Designing a minibinder against DNA polymerase III subunit chi

The starting design is a helical minibinder of 86 residues that rests its first and fourth helices against the target, DNA polymerase III subunit chi from Alphaproteobacteria.

Starting design: SYADKLLALKILLIKMLEEGTSSYIDEFKEIAKELKKMGQDEVYEYVEKVVNDFEELKNEDELPEVLKKGARYITRAYIKYLPLNQ

Target: MAEVDFYQLRTSALESALPKLLQKVLDAGHRVRVVGASEARMEALNAALWTFDPASFLPHGGPGDGDADMQPIYLTSESADVTANENGADVVVTIDGVEPVFLDGVSRYLDMFDGRDDSALQAARQRWKRRKAEAHSVNYWQQGEGGRWEKLG

Predicted starting complex, target first:
């Protein structure tokens, strides 16, 4: 049994919302592994996280940056070993509809998806139903006005 | 503070990358000199790599890659500096 939280984007792009979520998770004392669909997608995200807020650090890295074990936020893709936990994360974030692999030592899984894309929304609802059927503790958050997350279920 | 100066270095790298300019290299080096005087040699090692890359820069075609590499080194310096990693 794990805690699984779904984050439906509505008012901003992933590149705008994810850094804020990651900052909150880091501030809570966690280490994060972020898994997306492709290396190219994650390289673009890596660059976006670097420029997210010039007035703050959001320490992160990916496979091309080396020293994975030092990274508080590690960005990788399905093309890597999905059973690995390169940075000792205790939180996993999946994006782009990626299915998580449930790992020992990881009790929190965050699924961020684009609720403005009807196909992505329908796919996320199917993942949500599966997680509930698997007896996980499941929460669903919807992005509201001003980018605030509102719990729906 | 040491962390504030590392953030200032990050900001300069971002400005140079976004603006396509080498105009802030001298300011970067001045802040790096201040960090060197503040000690913490293991953290400074990463900053020093960026300074050396700037000093070895031969043409503008190299600048984007030097800046991207520099961003990774400054991030590593910051991670090394964090109290939770010491």
């Amino acid at each position: 049994m794990a805690e699984v939280d779904f984050y439906q984007l509505r008012t901003s792009a992933l590149e705008s919302a994810l850094p804020k979520l990651l900052q909150k998770v880091l501030d809570a004392g966690h280490r994060v592994r972020v898994v997306g669909a492709s290396e190219a997608r994650m390289e673009a995200l890596n660059a976006a996280l670097w420029t997210f807020d010039p007035a703050s650090f959001l320490p992160h890295g990916g496979p091309g940056d080396g020293d994975a074990d030092m990274q508080p936020i590690y960005l990788t893709s399905e093309s890597a070993d999905v059973t690995a936990n390169e940075n000792g994360a205790d939180v996993v974030v999946t994006i782009d509809g990626v299915e998580p692999v449930f790992l020992d030592g990881v009790s929190r899984y965050l699924d961020m998806f684009d609720g403005r894309d009807d196909s992505a929304l329908q796919a996320a609802r199917q993942r949500w139903k599966r997680r509930k059927a698997e007896a996980h503790s499941v929460n669903y958050w919807q992005q509201g006005e001003g980018g605030r997350w509102e719990k729906l279920g | 503070s040491y962390a504030d100066k590392l953030l200032a270095l990050k900001i300069l790298l971002i400005k140079m990358l976004e603006e396509g300019t080498s105009s802030y290299i001298d300011e970067f080096k001045e802040i790096a000199k201040e960090l060197k005087k503040m000690g913490q040699d293991e953290v400074y090692e990463y900053v020093e790599k960026v300074v050396n890359d700037f000093e070895e820069l031969k043409n503008e075609d190299e600048l984007p890659e030097v800046l991207k590499k520099g961003a990774r080194y400054i991030t590593r310096a910051y991670i090394k500096y964090l109290p939770l990693n010491q």

On binder helix 1, L6, L7, I11 and I14 cover target W50, T51 and the loop from P54 to F57, while binder K10 hydrogen-bonds to the target backbone. On helix 4, A71, I74, T75, Y78 and I79 lie against a largely nonpolar surface formed by target W50, F57, P59, M70 and P72. Binder R72 and R76 form salt bridges with target D65 and D67, respectively.

All structures and binding effects here are computed, and only experiments could confirm them.

1. What does K10M do to the starting design? Prediction: it is expected to reduce affinity. Binder K10 lies against target W50 and F57 and hydrogen-bonds to the backbone of W50 and S56. Methionine offers a similarly long chain but cannot donate those bonds, which may explain why the variant has no reliable placement on the target. The starting design remains the running best.

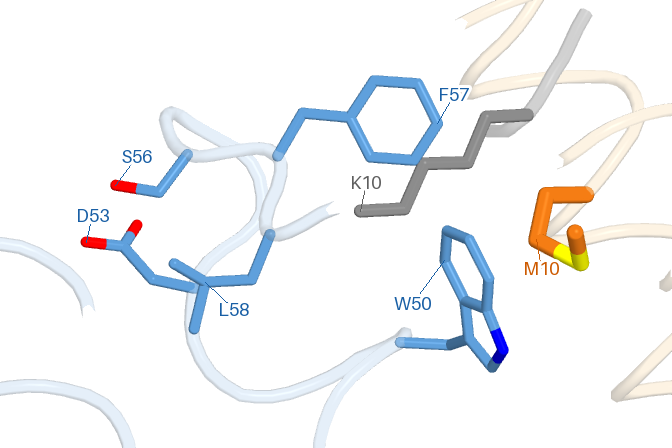
K10M is shown with the old side chain in gray, the new one in orange, and target W50, D53, S56, F57 and L58 in blue. These views use one predicted model apiece and draw its polar contacts as dashes; the text goes by what most predictions agree on, which may be fewer bonds.

2. How does K10V fare at the same position? Prediction: this variant is also predicted to bind more weakly, and K10 stays. No dependable bound structure emerges. Valine is short and branched where methionine is long and flexible, so the likely common problem is the missing amino group.

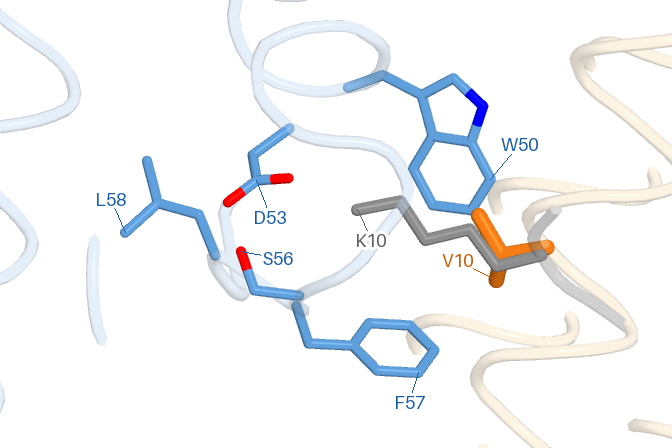
K10V is overlaid on the earlier design's pose, near target W50, S56 and F57.

3. What follows from A71S/Y78M on helix 4? Prediction: the pair is expected to enhance affinity, and it enters the running best. Binder S71 loses alanine's steady contact with target W50, while M78 keeps tyrosine's contacts with target F57 and P59 and adds W50. The binder shifts: its A3 and Y81 reach target F57, its L7 moves from target S56 and F57 to W50, and its K10 loses the bond to target S56. Flexible methionine may fit better between the aromatic rings, but neither edit is tested alone.

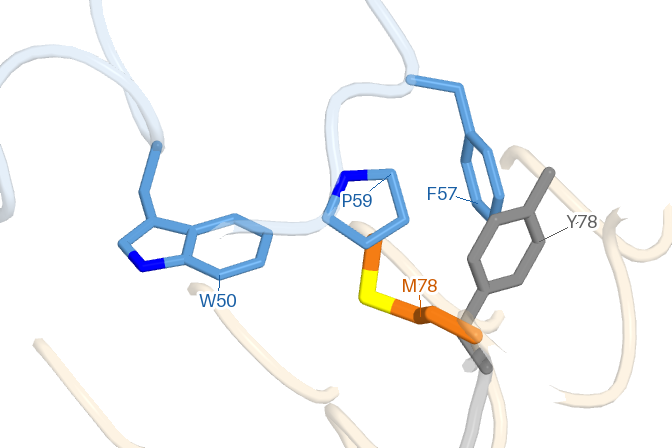
Y78M is shown with target W50, F57 and P59.

4. What happens with K10V/R76V? Prediction: computed binding is far weaker, and both edits are dropped. In the running best, K10 touches target W50, and R76 pairs with target D67 while leaning on M70. The variant cannot be placed with confidence. Two valines remove reach and positive charge, plausibly a poor match for this acidic site, though the share due to R76V is unknown.

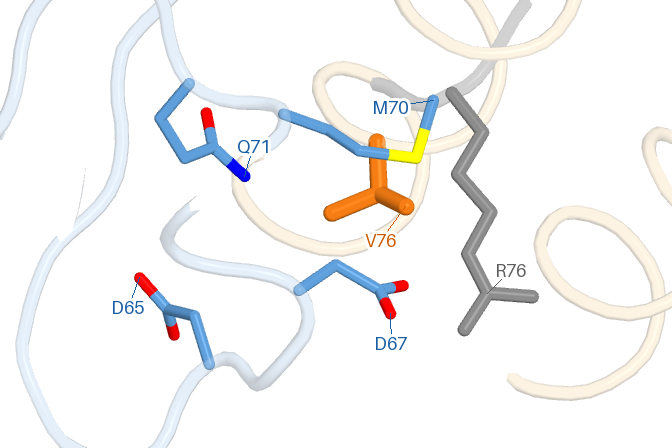
R76V appears beside target D65, D67, M70 and Q71.

5. How does A3W/R72K compare with the running best? Prediction: it is expected to bind much worse and is set aside. Before the edits, binder A3 touches target F57, and binder R72 lies along target D65, bonding to its backbone. Afterwards the binding position is uncertain. Tryptophan could crowd the loop, or lysine could fail to reproduce arginine's hydrogen bonding.

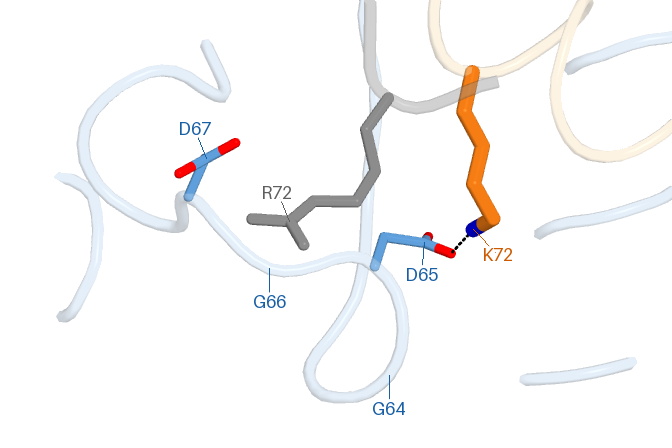
R72K is drawn with target G64, D65, G66 and D67.

6. What is the effect of L7A/Y81N? Prediction: a large loss of affinity is expected, so neither edit is kept. Binder L7 and Y81 cover target W50 and F57, respectively. Both replacements are smaller and probably leave those rings less buried, although there is no trustworthy model of the complex to confirm it.

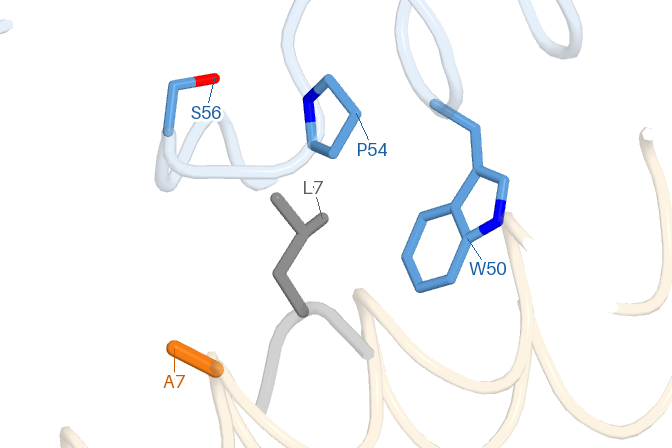
L7A is shown near target W50, P54 and S56.

7. What does L6Y bring to helix 1? Prediction: modelled binding is weaker, and L6 stays. This leucine rests against target F57, whereas the tyrosine variant finds no well-defined position. A rigid ring with a polar tip may fit poorly in the space that leucine fills.

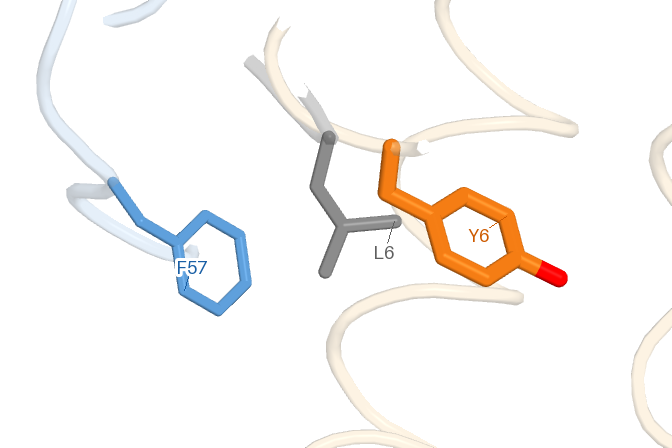
L6Y appears with target F57.

8. How does the design respond to T75Q? Prediction: it is expected to bind far more tightly and becomes the running best. Binder T75 only grazes target W50, H60 and Q71. Glutamine lies against target W50 and H60 and hydrogen-bonds to N46, H60 and the H60 backbone. Its longer side chain ends in an amide that both donates and accepts bonds, apparently reaching partners that threonine cannot. The binder also shifts, so that its K10 bonds to the target W50 backbone, its L7 moves from W50 to target A55 and S56, and its A3 and L6 leave target F57.

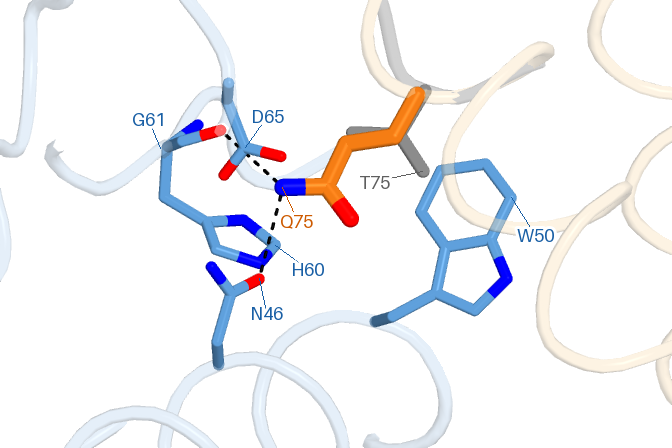
T75Q is shown with target N46, W50 and H60, the old binder overlaid on the new pose.

9. What comes of I74L/Q75R? Prediction: the pair is expected to reduce affinity sharply and is discarded. Binder residue 74 touches target W50 either way. Binder R75 retains the packing and the bond to the target H60 backbone, and adds a salt bridge to target D65, but loses the side-chain bonds to target N46 and H60. Binder R72 also loses its bridge to target E43. The new charge pair seems a poor trade for that network, though the two edits are not separated here.

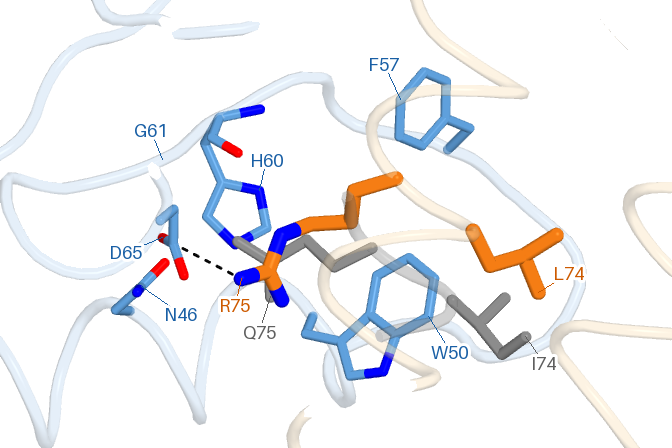
Q75R and I74L are drawn with target N46, W50, H60 and D65.

10. Where does I11M/R72Q lead? Prediction: computed binding is much weaker, leaving the running best unchanged. Binder residue 11 moves its contact from target A55 to P54. Binder R72 bridges target E43 and D65, whereas neutral Q72 only brushes D65, and binder Q75 loses its bond to target N46. Helix 1 regains contact with target F57, but that apparently cannot offset the lost polar interactions.

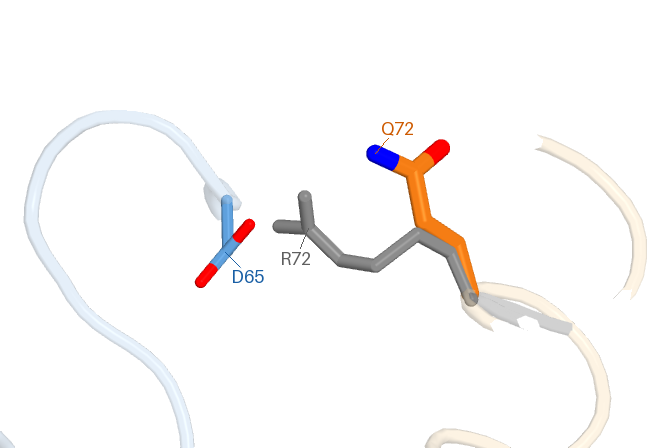
R72Q appears beside target D65, with the old binder overlaid on the new pose.

11. What does R72K do on its own? Prediction: the variant is expected to bind far more weakly, so R72 stays. Lysine keeps the salt bridge to target D65 but not the one to E43, and the bond from binder Q75 to target N46 again disappears. Positive charge alone seems insufficient. Arginine's broad guanidinium group can span both acids, which may also steady the nearby glutamine.

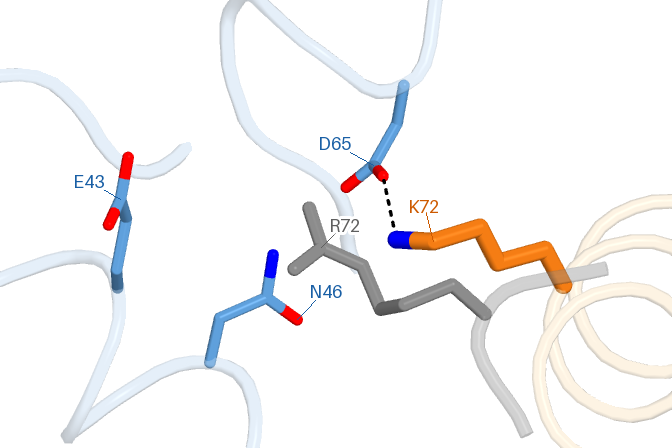
R72K is shown with target E43, N46 and D65.

12. How does I11R/R72I fare? Prediction: it is expected to bind much worse and is not kept. The edits put a charge where binder I11 meets target A55, and a hydrocarbon where binder R72 meets target E43 and D65. No reliable complex results. Given round 11, losing the arginine at 72 is a likely contributor, while the effect of I11R remains unknown.

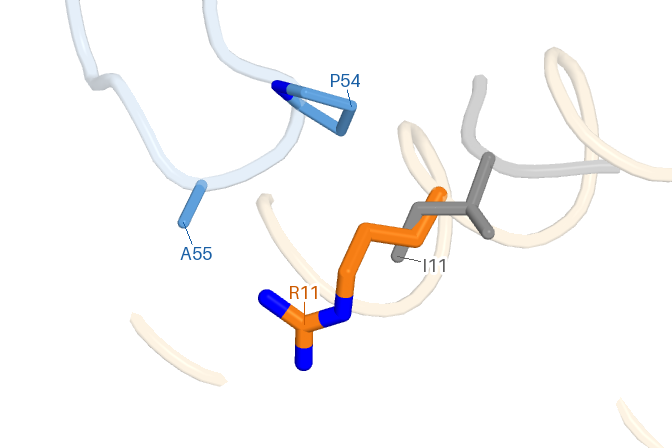
I11R is drawn near target P54 and A55.

13. What is the outcome of I74E? Prediction: modelled binding is far weaker, and the edit is dropped. Binder I74 sits against target W50, and the glutamate variant has no convincing placement. Burying a carboxylate against tryptophan is probably costly, especially near the target's own acidic residues.

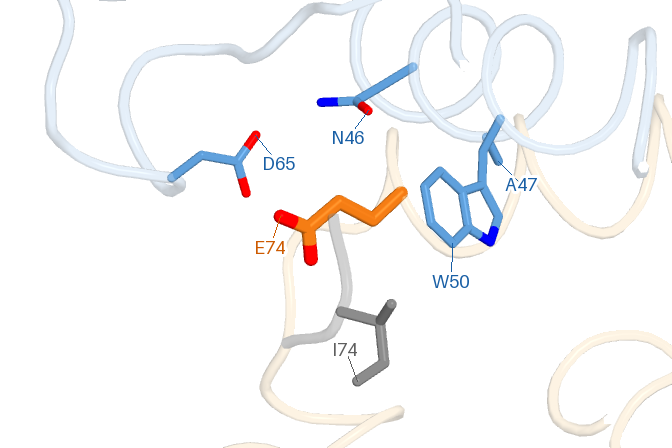
I74E is overlaid on the earlier design's pose, with target N46, A47, W50 and D65.

14. What happens with I74L/P83Y? Prediction: the variant is expected to bind better, and both edits join the running best. Binder residues 74 and 83 keep their respective contacts with target W50 and M70, while binder L82 exchanges target P72 for F57. These small differences do not clearly explain the gain. Replacing proline may favor the helix, and tyrosine offers more surface, but neither edit is isolated. The presence of L74 here suggests that Q75R is the main liability in round 9.

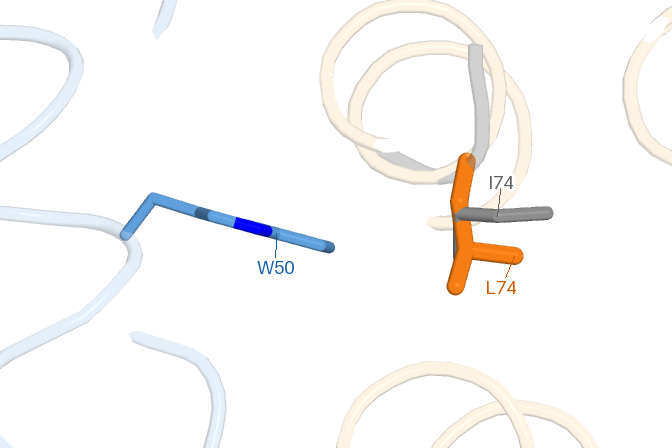
I74L is shown with target W50.

15. How does L7Q/S71M affect the design? Prediction: it is expected to reduce affinity greatly, and neither edit is retained. Binder Q7 replaces leucine's contact with target S56 by hydrogen bonds to the backbone of P54, A55 and S56. Binder S71 by now hydrogen-bonds to target W50, whereas M71 merely touches it. Binder K10 and Q75 also lose bonds to the target D53 backbone and H60 side chain, respectively. The new bonds may come at the expense of more valuable ones.

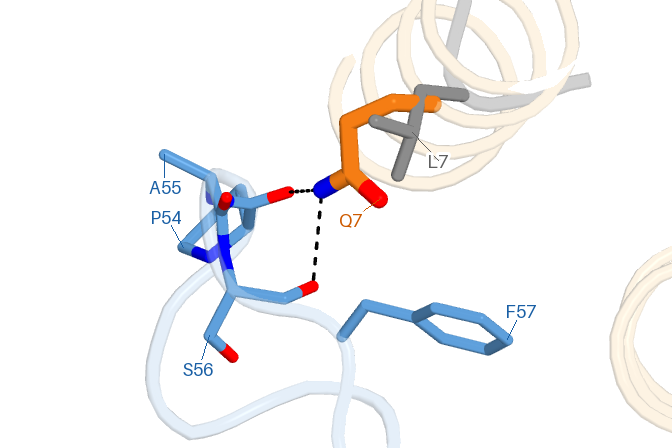
L7Q appears with target P54, A55, S56 and F57.

16. What results from E45K/Q75N? Prediction: computed binding is much weaker, so the running best stands. Binder residue 45, on helix 3, has no lasting target contact in either form. Binder N75 touches target W50 and F57 and keeps the H60 backbone bond, but lacks the side-chain bonds to target N46 and H60. Asparagine is probably one carbon too short, although an indirect effect of E45K cannot be excluded.

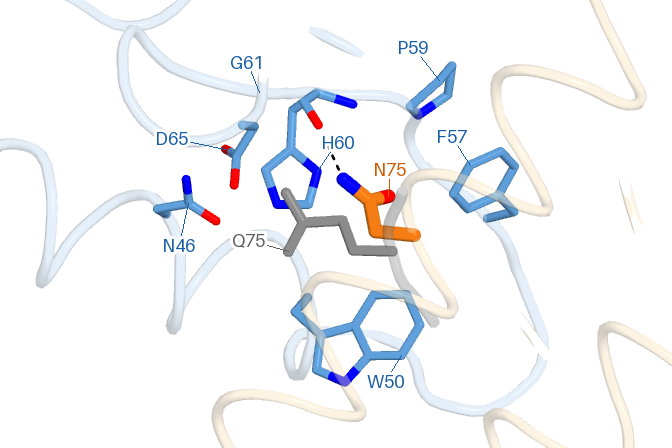
Q75N is drawn with target N46, W50, F57 and H60.

17. What does L7Y do? Prediction: expected affinity is about the same, and L7 stays. Tyrosine extends the contact from target S56 to A55 and F57 as well, while binder K10 loses its bond to the target D53 backbone. The gain and the loss may cancel.

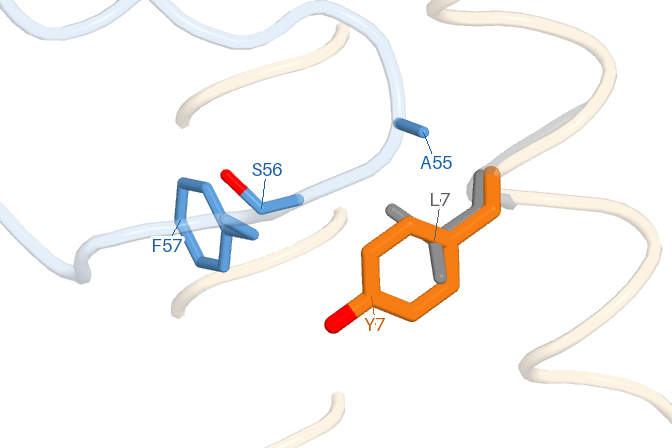
L7Y is shown beside target A55, S56 and F57.

The best design overall is A71S/I74L/T75Q/Y78M/P83Y, built from rounds 3, 8 and 14. It is predicted to bind far more tightly than the starting design, and its interface is modelled with confidence.

Final design: SYADKLLALKILLIKMLEEGTSSYIDEFKEIAKELKKMGQDEVYEYVEKVVNDFEELKNEDELPEVLKKGSRYLQRAMIKYLYLNQ

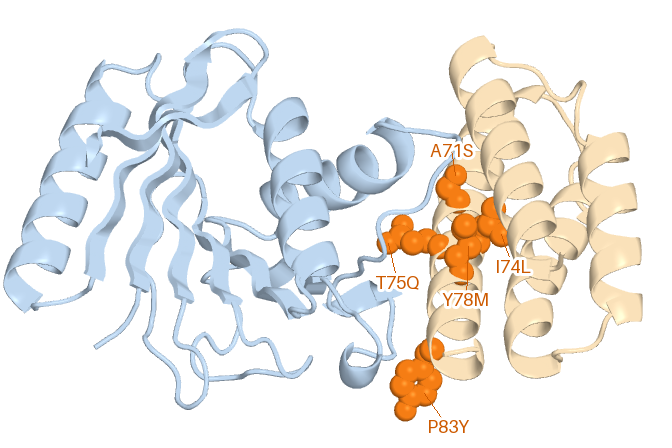
The final complex shows the target in pale blue and the binder in pale orange, with side chains that differ from the start as orange spheres.

Against this target, the predictions favor precisely placed polar groups surrounded by nonpolar packing. Binder position 75 does best with glutamine, which reaches target N46 and H60. Position 72 favors arginine, spanning target E43 and D65, and position 10 favors lysine, bonding to the target backbone at W50, D53 and S56.

Around these, binder L74, M78, I79, L82 and Y83 cover target W50, F57, P59 and M70, and binder L7, I11 and I14 line the target stretch from T51 to S56. Binder S71 bonds to target W50, binder R76 to the target G64 backbone, and binder K80 pairs with target D67.

The predictions argue against methionine or valine at binder position 10, an acid at 74 and tyrosine at 6. Even close substitutes deserve caution, as lysine at 72 and probably asparagine at 75 show. Extra contacts, like those of tyrosine at position 7, need not improve predicted binding when an existing hydrogen bond is lost along the way.